# Shaping a minibinder against a DinB superfamily protein

The starting design was a 71-residue minibinder that rested its second and third helices against a DinB superfamily protein from a Chloroflexota bacterium. Every structure and outcome here is a computational prediction, not a measurement.

Target: MVIEARSSTADLDDARAKLVQSIVGLDDALLDEPGVVGDWSVRQALAHLLAWDAWGVAALVALERGQEFAQPDDDQMNLDWHARTRSLSGETLQRQLRTSRAEMVSLLAGMSDEERAQARYELGGHSMSPDKFIDGFIDHDTEHASEIRAWRKARGHA

Starting binder: MNAYEEYGELLRQLRALLSSPGLDAPMREHLRVFVEHFTERAPHVSDEEVEDLVEFLQFFLDFRRGVIESN

Predicted structure:
């Protein structure tokens, strides 16, 4: 058994596929029902994940170039992205989520193992590498997919 | 307009927002890096992905315009 520690692009794709699967067959009318992720609806949770993907694409480009890159104001970002997804169908949201994640994966696939392991910026006194960066995205997708699945089971939406 | 031409047009519109007074410095930097990335990507965009990327860029353009209008 040899585990290639730097196969995180496959894990990143898998986490997104599981997230998208968690909303398959969900009626668009239910996207705005509150209380799925804490107080949030499914739409709010997906908008939040899409916002972080969009930021993540730019952050990965900046990290590759050795450029500093500011983290956004989380509360304002969530409000803005929720407002912009209010009219989108579940099908369109799924396409957006797949497209944004595919772009992140493409950027990471272009990096060598050394490049992906190397810390490229400081955040609150913590070094950040592309590999450490994507662990957060994998965990984030996994947690919200689990919360959505639990909500669907509890309400009989399976 | 074909999807590659639409891709280019969306980038032009995004680039035009870089001078907007409605973006603070972090948002302007985010937009700049984003636009640079997709500009560099343009000659390598495949037929299989171009329509999805156009949809993504259109959504991002609408988002940035919405933020500018809110500020």
């Amino acid at each position: 058994m040899v585990i290639e520690a730097r196969s995180s692009t496959a894990d990143l794709d898998d986490a997104r596929a599981k997230l998208v699967q968690s909303i398959v067959g969900l009626d668009d009318a239910l996207l705005d029902e509150p209380g799925v992720v804490g107080d949030w609806s499914v739409r709010q949770a997906l908008a939040h994940l899409l916002a972080w993907d969009a930021w993540g694409v730019a952050a990965l480009v900046a990290l590759e170039r050795g450029q500093e890159f500011a983290q956004p104001d989380d509360d304002q970002m969530n409000l803005d992205w929720h407002a912009r997804t209010r009219s989108l169908s579940g099908e369109t949201l799924q396409r957006q989520l797949r497209t944004s994640r595919a772009e992140m994966v493409s950027l990471l696939a272009g990096m060598s193992d050394e490049e992906r392991a190397q810390a490229r910026y400081e955040l609150g006194g913590h070094s950040m590498s592309p590999d450490k960066f994507i662990d957060g995205f994998i965990d984030h997708d996994t947690e919200h997919a689990s919360e959505i699945r639990a909500w669907r089971k509890a309400r009989g939406h399976a | 307009m074909n999807a590659y031409e639409e891709y280019g047009e969306l980038l032009r519109q995004l680039r035009a927002l870089l001078s907007s007074p409605g973006l603070d410095a972090p948002m302007r930097e985010h937009l700049r890096v984003f636009v640079e990335h997709f500009t560099e990507r343009a000659p390598h965009v495949s037929d299989e992905e171009v329509e999805d990327l156009v949809e993504f860029l259109q959504f991002f353009l609408d988002f940035r315009r919405g933020v500018i209008e809110s500020n």

On binder helix 2, His30 and Val33 lay around target Ala58, His37 and Arg41 met target Glu103, and Glu36 and Glu40 paired with target Arg65. On helix 3, Phe59, Phe60 and Phe63 gathered around target Trp81. Each variant was built on the parent, meaning the best design so far.

## 1. R41K, F63E, G66D

With R41K, F63E and G66D, the complex was predicted to stay about as stable as before. Lys41 kept the salt bridge to target Glu103. Glu63 still touched target Trp81 but lost Asp80 and Arg84, while Asp66 gained a salt bridge to that arginine, perhaps offsetting the loss. The parent stayed.

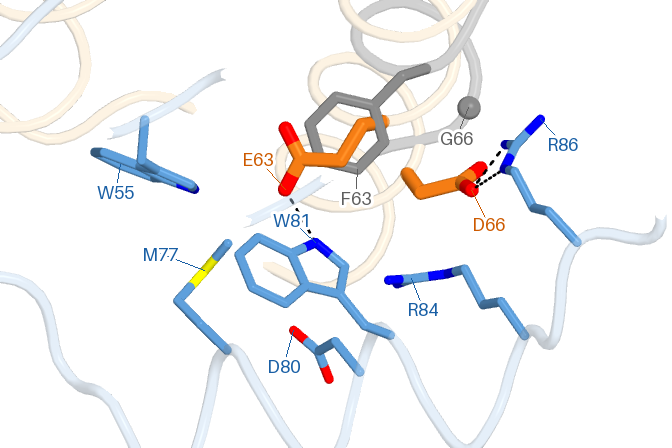
F63E and G66D near target Asp80, Trp81 and Arg84, with old side chains in gray, new ones in orange and target residues in blue. These views use one predicted model apiece and draw its polar contacts as dashes; the discussion ignores those that don't recur across predictions.

## 2. H37V, F60V

Calculations indicated that H37V and F60V strongly disfavored complex formation, and both were dropped. No reliable pose emerged. His37 had hydrogen-bonded to target Glu103, which valine's side chain cannot do, and Phe60 had covered target Ala54 and Trp81. Either loss could have mattered.

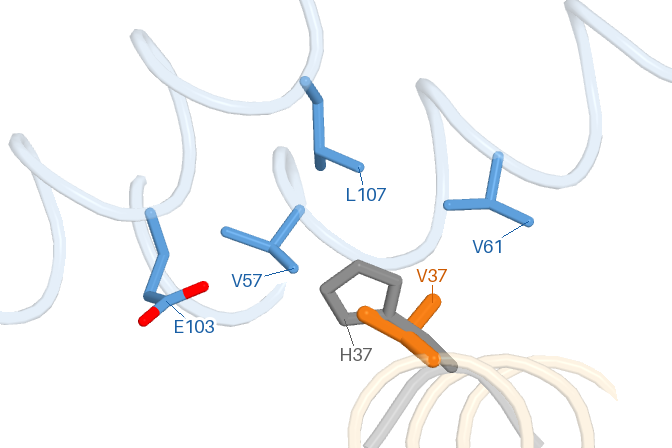
H37V beside target Val57, Val61, Glu103 and Leu107.

## 3. F34P, E40Y, F63I

The F34P, E40Y and F63I changes were predicted to hurt binding badly, leaving no dependable pose and nothing to keep. Proline at 34 probably disrupted helix 2, although tyrosine also removed the charge that paired with target Arg65, and isoleucine replaced a ring lying against target Trp81.

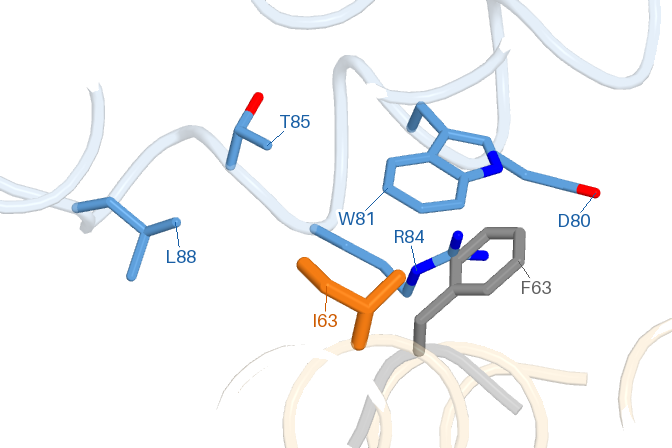
F63I near target Asp80, Trp81 and Arg84.

## 4. E29M, E55V, F59L

When E29M, E55V and F59L were introduced, predicted binding held steady, so the parent stayed. Met29 traded target Phe69 for Gln67, and the smaller Leu59 lost target Leu50 and Thr85. Val55 gave up the salt bridge to target Arg95, but binder Asp52 took it over, possibly compensating.

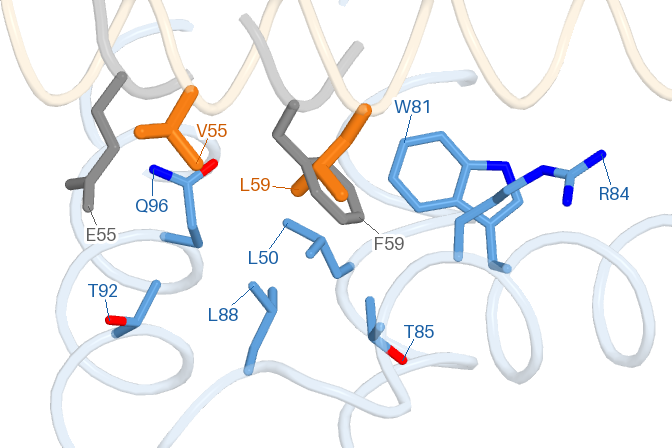
F59L and E55V among target Leu50, Trp81, Leu88 and Gln96.

## 5. R32E, R41Y

The R32E and R41Y variant was a far weaker predicted binder than the parent and was discarded. The model could not place it with confidence. Arg32 had only grazed target Gln67, so the likelier cause was losing Arg41's salt bridge to target Glu103, which lysine had earlier preserved.

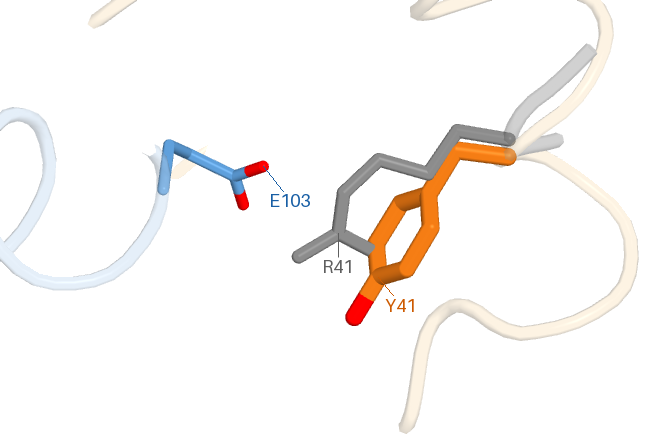
R41Y beside target Glu103.

## 6. R32M, D62R

Owing to R32M and D62R, the modelled complex weakened, and neither was kept. Both positions were peripheral: Met32 made no lasting contact, and Arg62 only brushed target Arg84 and Leu88. The contacts explained little, though a positive charge near target Arg84 may have been unwelcome.

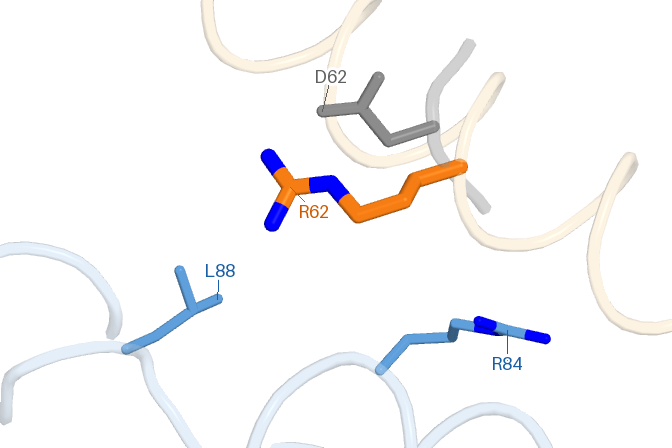
D62R near target Arg84 and Leu88.

## 7. H30M, H37K

Calculations indicated that H30M and H37K disfavored complex formation, so the parent stayed. Met30 lost histidine's hydrogen bond to the backbone of target Ala54, along with contacts to Ala58 and Phe69. Lys37 formed a salt bridge with target Glu103 but lost Leu107. Binder Glu49 also came near that glutamate, a potentially repulsive pairing.

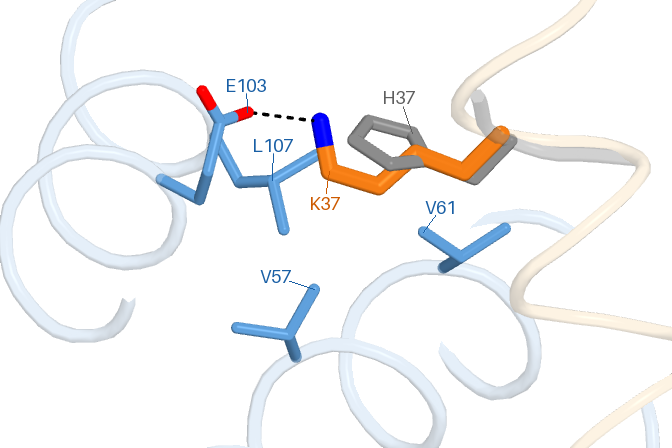
H37K among target Val57, Val61, Glu103 and Leu107.

## 8. H30F, F63M

The H30F and F63M changes were predicted to help binding, and this variant became the parent. Phe30 gave up the backbone hydrogen bond but packed against target Ala54, Trp55, Ala58 and Met77, a nonpolar patch plausibly well suited to its ring. Met63 kept its predecessor's partners, while binder Arg64 gained a salt bridge to target Asp80. The two changes shared the credit.

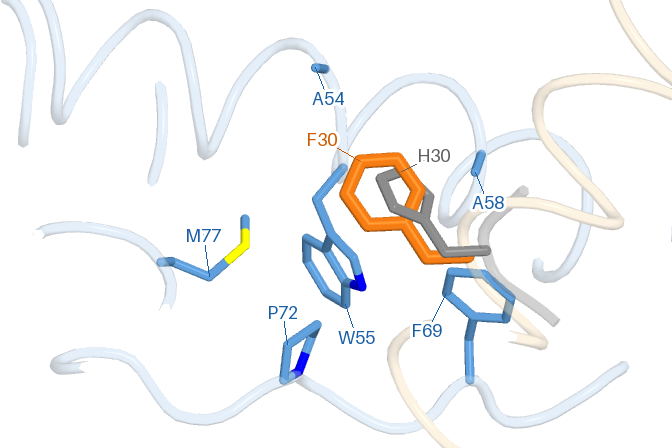
H30F against target Ala54, Trp55, Ala58 and Met77.

## 9. P26K, R64A

When P26K and R64A were introduced, predicted binding barely moved, and neither was adopted. Lys26 kept target Ala70 and exchanged contact with Pro72 for a hydrogen bond to the Gln71 backbone. Ala64 lost the salt bridge to target Asp80, suggesting that this pairing was dispensable or compensated.

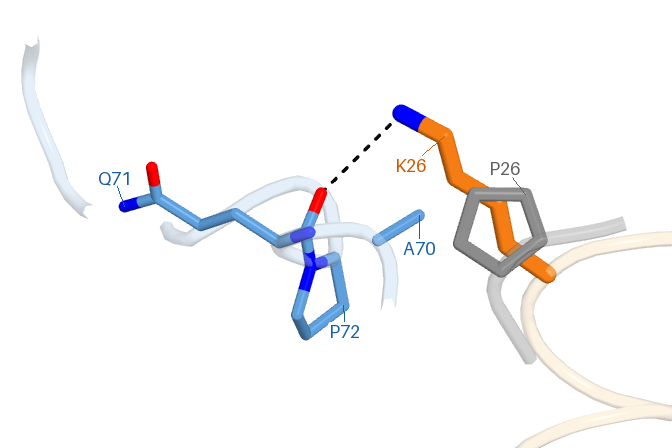
P26K beside target Ala70, Gln71 and Pro72.

## 10. V33L, F34Y, E55N

The V33L, F34Y and E55N variant was a weaker predicted binder and was set aside. Leu33 lost target Val61 despite being larger, while Tyr34 settled against target Ala54. Neutral Asn55 kept a backbone hydrogen bond with target Gln96 but lost the Arg95 salt bridge. Binder Asp62 also parted from target Arg84, so weaker charge pairing may have contributed.

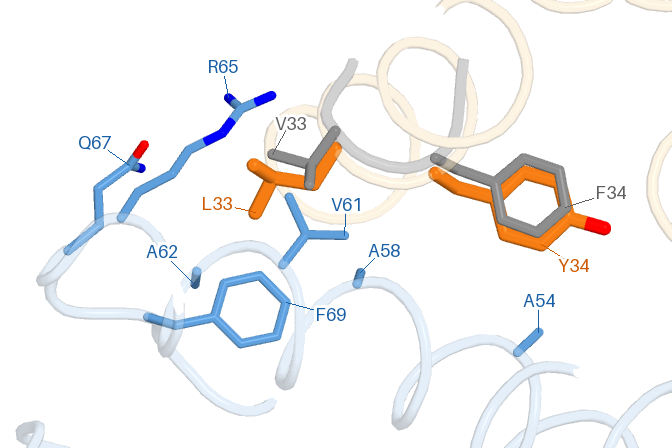
V33L and F34Y near target Ala54, Ala58, Val61 and Phe69.

## 11. G8A, M63F

With G8A and M63F, the modelled complex weakened, so the parent stayed. Position 8, on helix 1, had no lasting target contact, and Phe63 touched target Asp80, Trp81 and Arg84 just as methionine had. Contacts slipped elsewhere, including binder Phe56 with target Ala54, but the cause remained unclear.

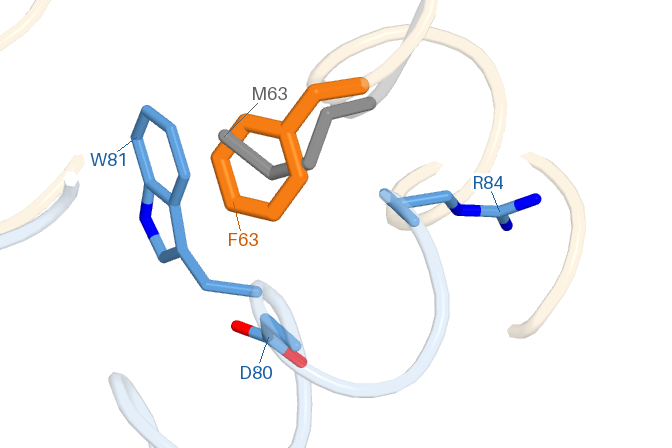
M63F beside target Asp80, Trp81 and Arg84.

## 12. D52H, F56T

Calculations indicated that D52H and F56T strongly disfavored complex formation, and both were dropped. Phe56 had lain across target Ala54, Thr99 and Ser100, whereas threonine scarcely reached Thr99. His52 gained contact with that target threonine, but probably could not make up for the missing ring.

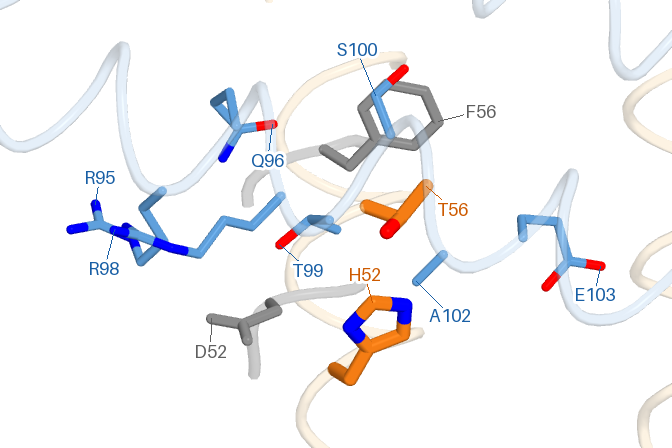
F56T and D52H near target Arg95, Thr99 and Ser100.

## 13. F30N, V33I, F60Q

The F30N, V33I and F60Q changes were predicted to be neutral for binding and were not kept. Asn30 left phenylalanine's patch for target Phe69, Ile33 retained valine's partners, and Gln60 only skimmed target Ala54 and Trp81. Gains elsewhere, such as binder Gly66 hydrogen-bonding to target Arg84, did not clearly explain how losing both rings cost so little.

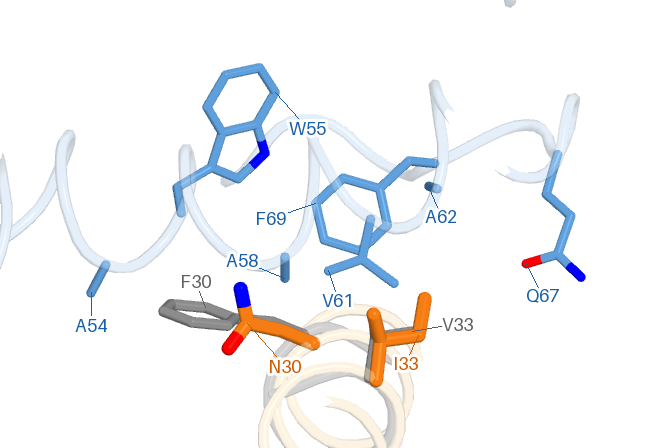
F30N and V33I near target Ala54, Trp55, Ala58 and Phe69.

## 14. F30L, F59L

When F30L and F59L were introduced, predicted binding held steady, and the parent stayed. Leu30 touched target Ala54 and Phe69, while Leu59 retained target Arg84 and Gln96 but lost Leu50 and Trp81. Neighbors may have filled in: binder Met27 reached target Trp81, and binder Phe34 met target Ala54 and Val57.

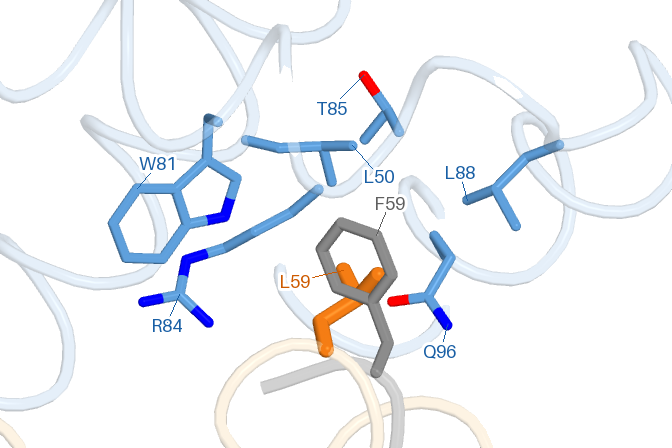
F59L near target Leu50, Trp81, Arg84 and Gln96.

## 15. E40D, E55M, D62K

The E40D, E55M and D62K variant was a weaker predicted binder and was discarded. The shorter Asp40 no longer reached target Arg65. Met55 lost the salt bridge to target Arg95, though binder Asp52 stepped in, and Lys62 put a like charge against target Arg84. Disturbed pairing with these arginines probably added up.

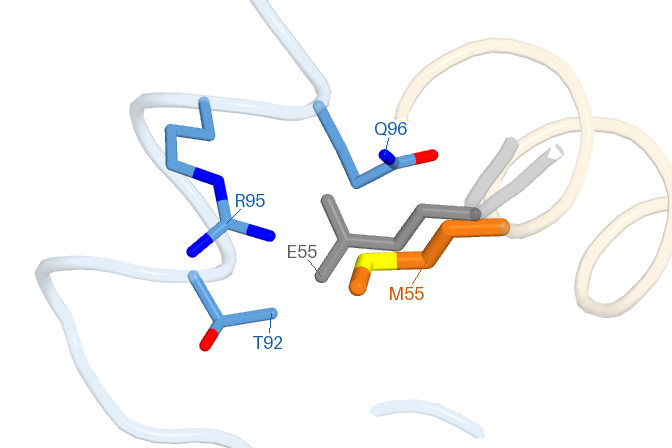
E55M near target Thr92, Arg95 and Gln96.

## 16. M27V, E29W

With M27V and E29W, the modelled complex stayed about as stable, and neither was adopted. Val27 kept target Pro72. Trp29 spread from target Phe69 onto Ala58 and Ala70, but binder Val33 lost Phe69, so the large ring may merely have redistributed the packing.

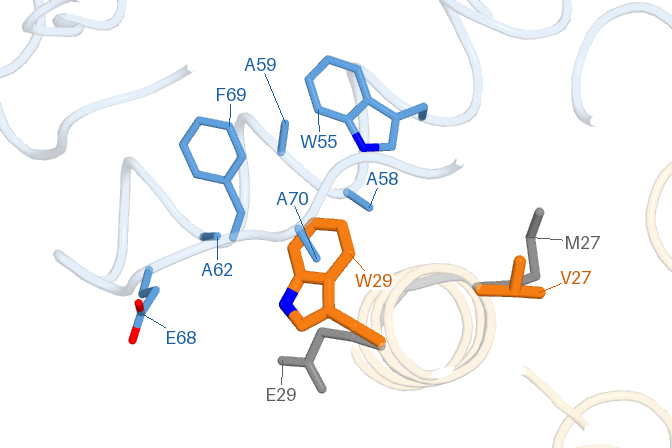
E29W and M27V near target Ala58, Phe69 and Ala70.

## 17. H37S, R41H

Calculations indicated that H37S and R41H strongly disfavored complex formation, so the parent stayed. No trustworthy pose was found. Both partners of target Glu103 had been replaced: serine was probably too short to stand in for His37, and histidine, usually uncharged, was a poor substitute for Arg41.

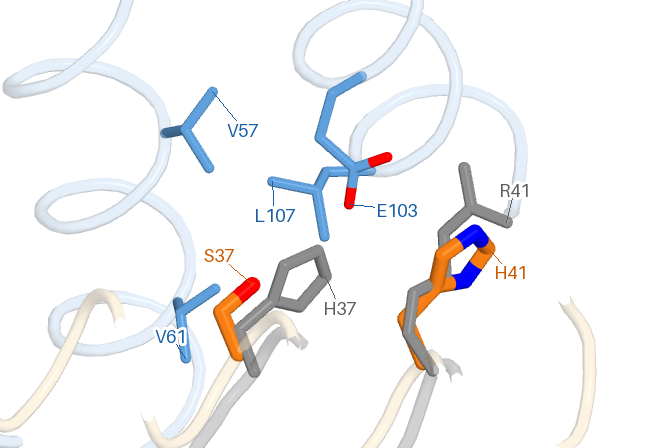
H37S and R41H near target Val61, Glu103 and Leu107.

## 18. H44G, F59W, M63F

The H44G, F59W and M63F changes were predicted to help binding, and all were carried forward. Trp59 kept target Leu50, Trp81 and Gln96 while shifting from Arg84, Thr85 and Leu88 toward Ala51 and Ala54, whose small side chains plausibly left room for it. Phe63 now lay on target Ala51, Met77 and Trp81. Since M63F had appeared in a weaker variant earlier, its value may have depended on Trp59. Position 44 made no lasting contact before or after, and no change was tested alone.

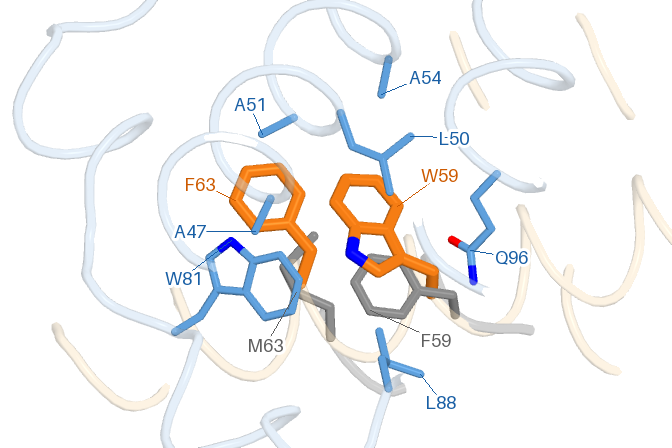
F59W and M63F among target Leu50, Ala51, Ala54 and Trp81.

## 19. F30H, V33I

When F30H and V33I were introduced, predicted binding declined, and the parent stayed. His30 regained the hydrogen bond to the target Ala54 backbone but lost target Met77, as did binder Met27. Ile33 lost target Phe69. Isoleucine had been tolerated earlier, which pointed tentatively to histidine, although asparagine's neutral showing meant polarity alone could not explain it.

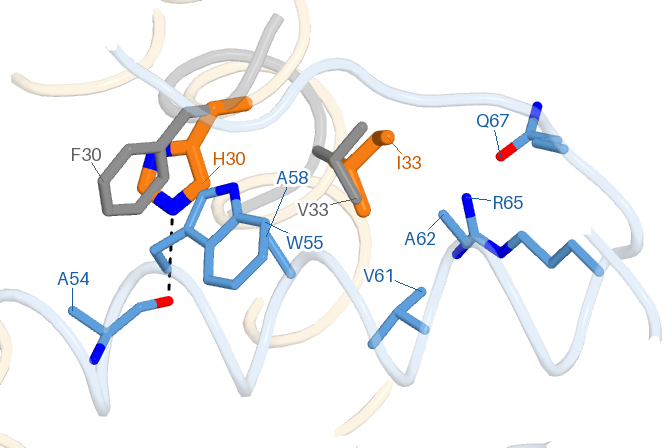
F30H and V33I near target Ala54, Trp55, Ala58 and Val61.

## What this target wants

The best design was variant 18, predicted to bind far better than the start through a confidently modelled interface. It differed by H30F, H44G and F59W, with position 63 back at phenylalanine.

Final binder: MNAYEEYGELLRQLRALLSSPGLDAPMREFLRVFVEHFTERAPGVSDEEVEDLVEFLQWFLDFRRGVIESN

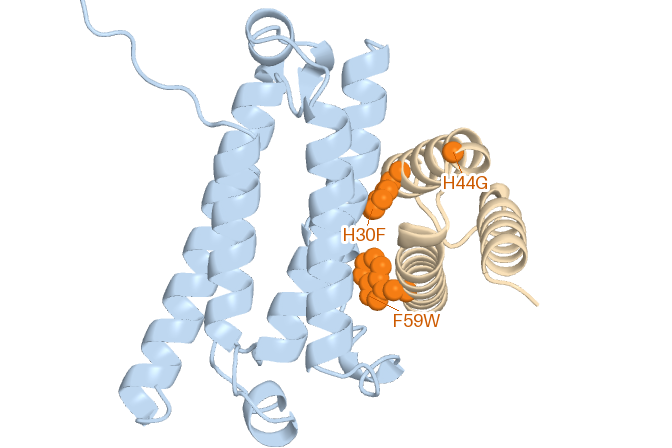
The final complex, with the target in pale blue, the binder in pale orange and side chains that differ from the start as orange spheres.

The predictions favored an aromatic center: binder Phe30 on target Trp55, Ala58 and Met77, Phe56 across target Thr99 and Ser100, and Trp59 with Phe63 around target Ala51 and Trp81. Positions 30 and 59 tolerated leucine without gain, and the preferred residue at 63 seemed to depend on its neighbors. Valine or isoleucine suited position 33.

Around that center, they favored His37 and a long positive side chain at 41 facing target Glu103, glutamates at 36 and 40 reaching target Arg65, and an acid at 55 or 52 for target Arg95. Binder positions 26, 27, 29 and 64 appeared more forgiving.

They argued against replacing His37, losing the charge at 41, shrinking Phe56, putting proline within helix 2, and placing a positive charge at 62 beside target Arg84. Because changes always came in groups, each of these preferences remains an inference.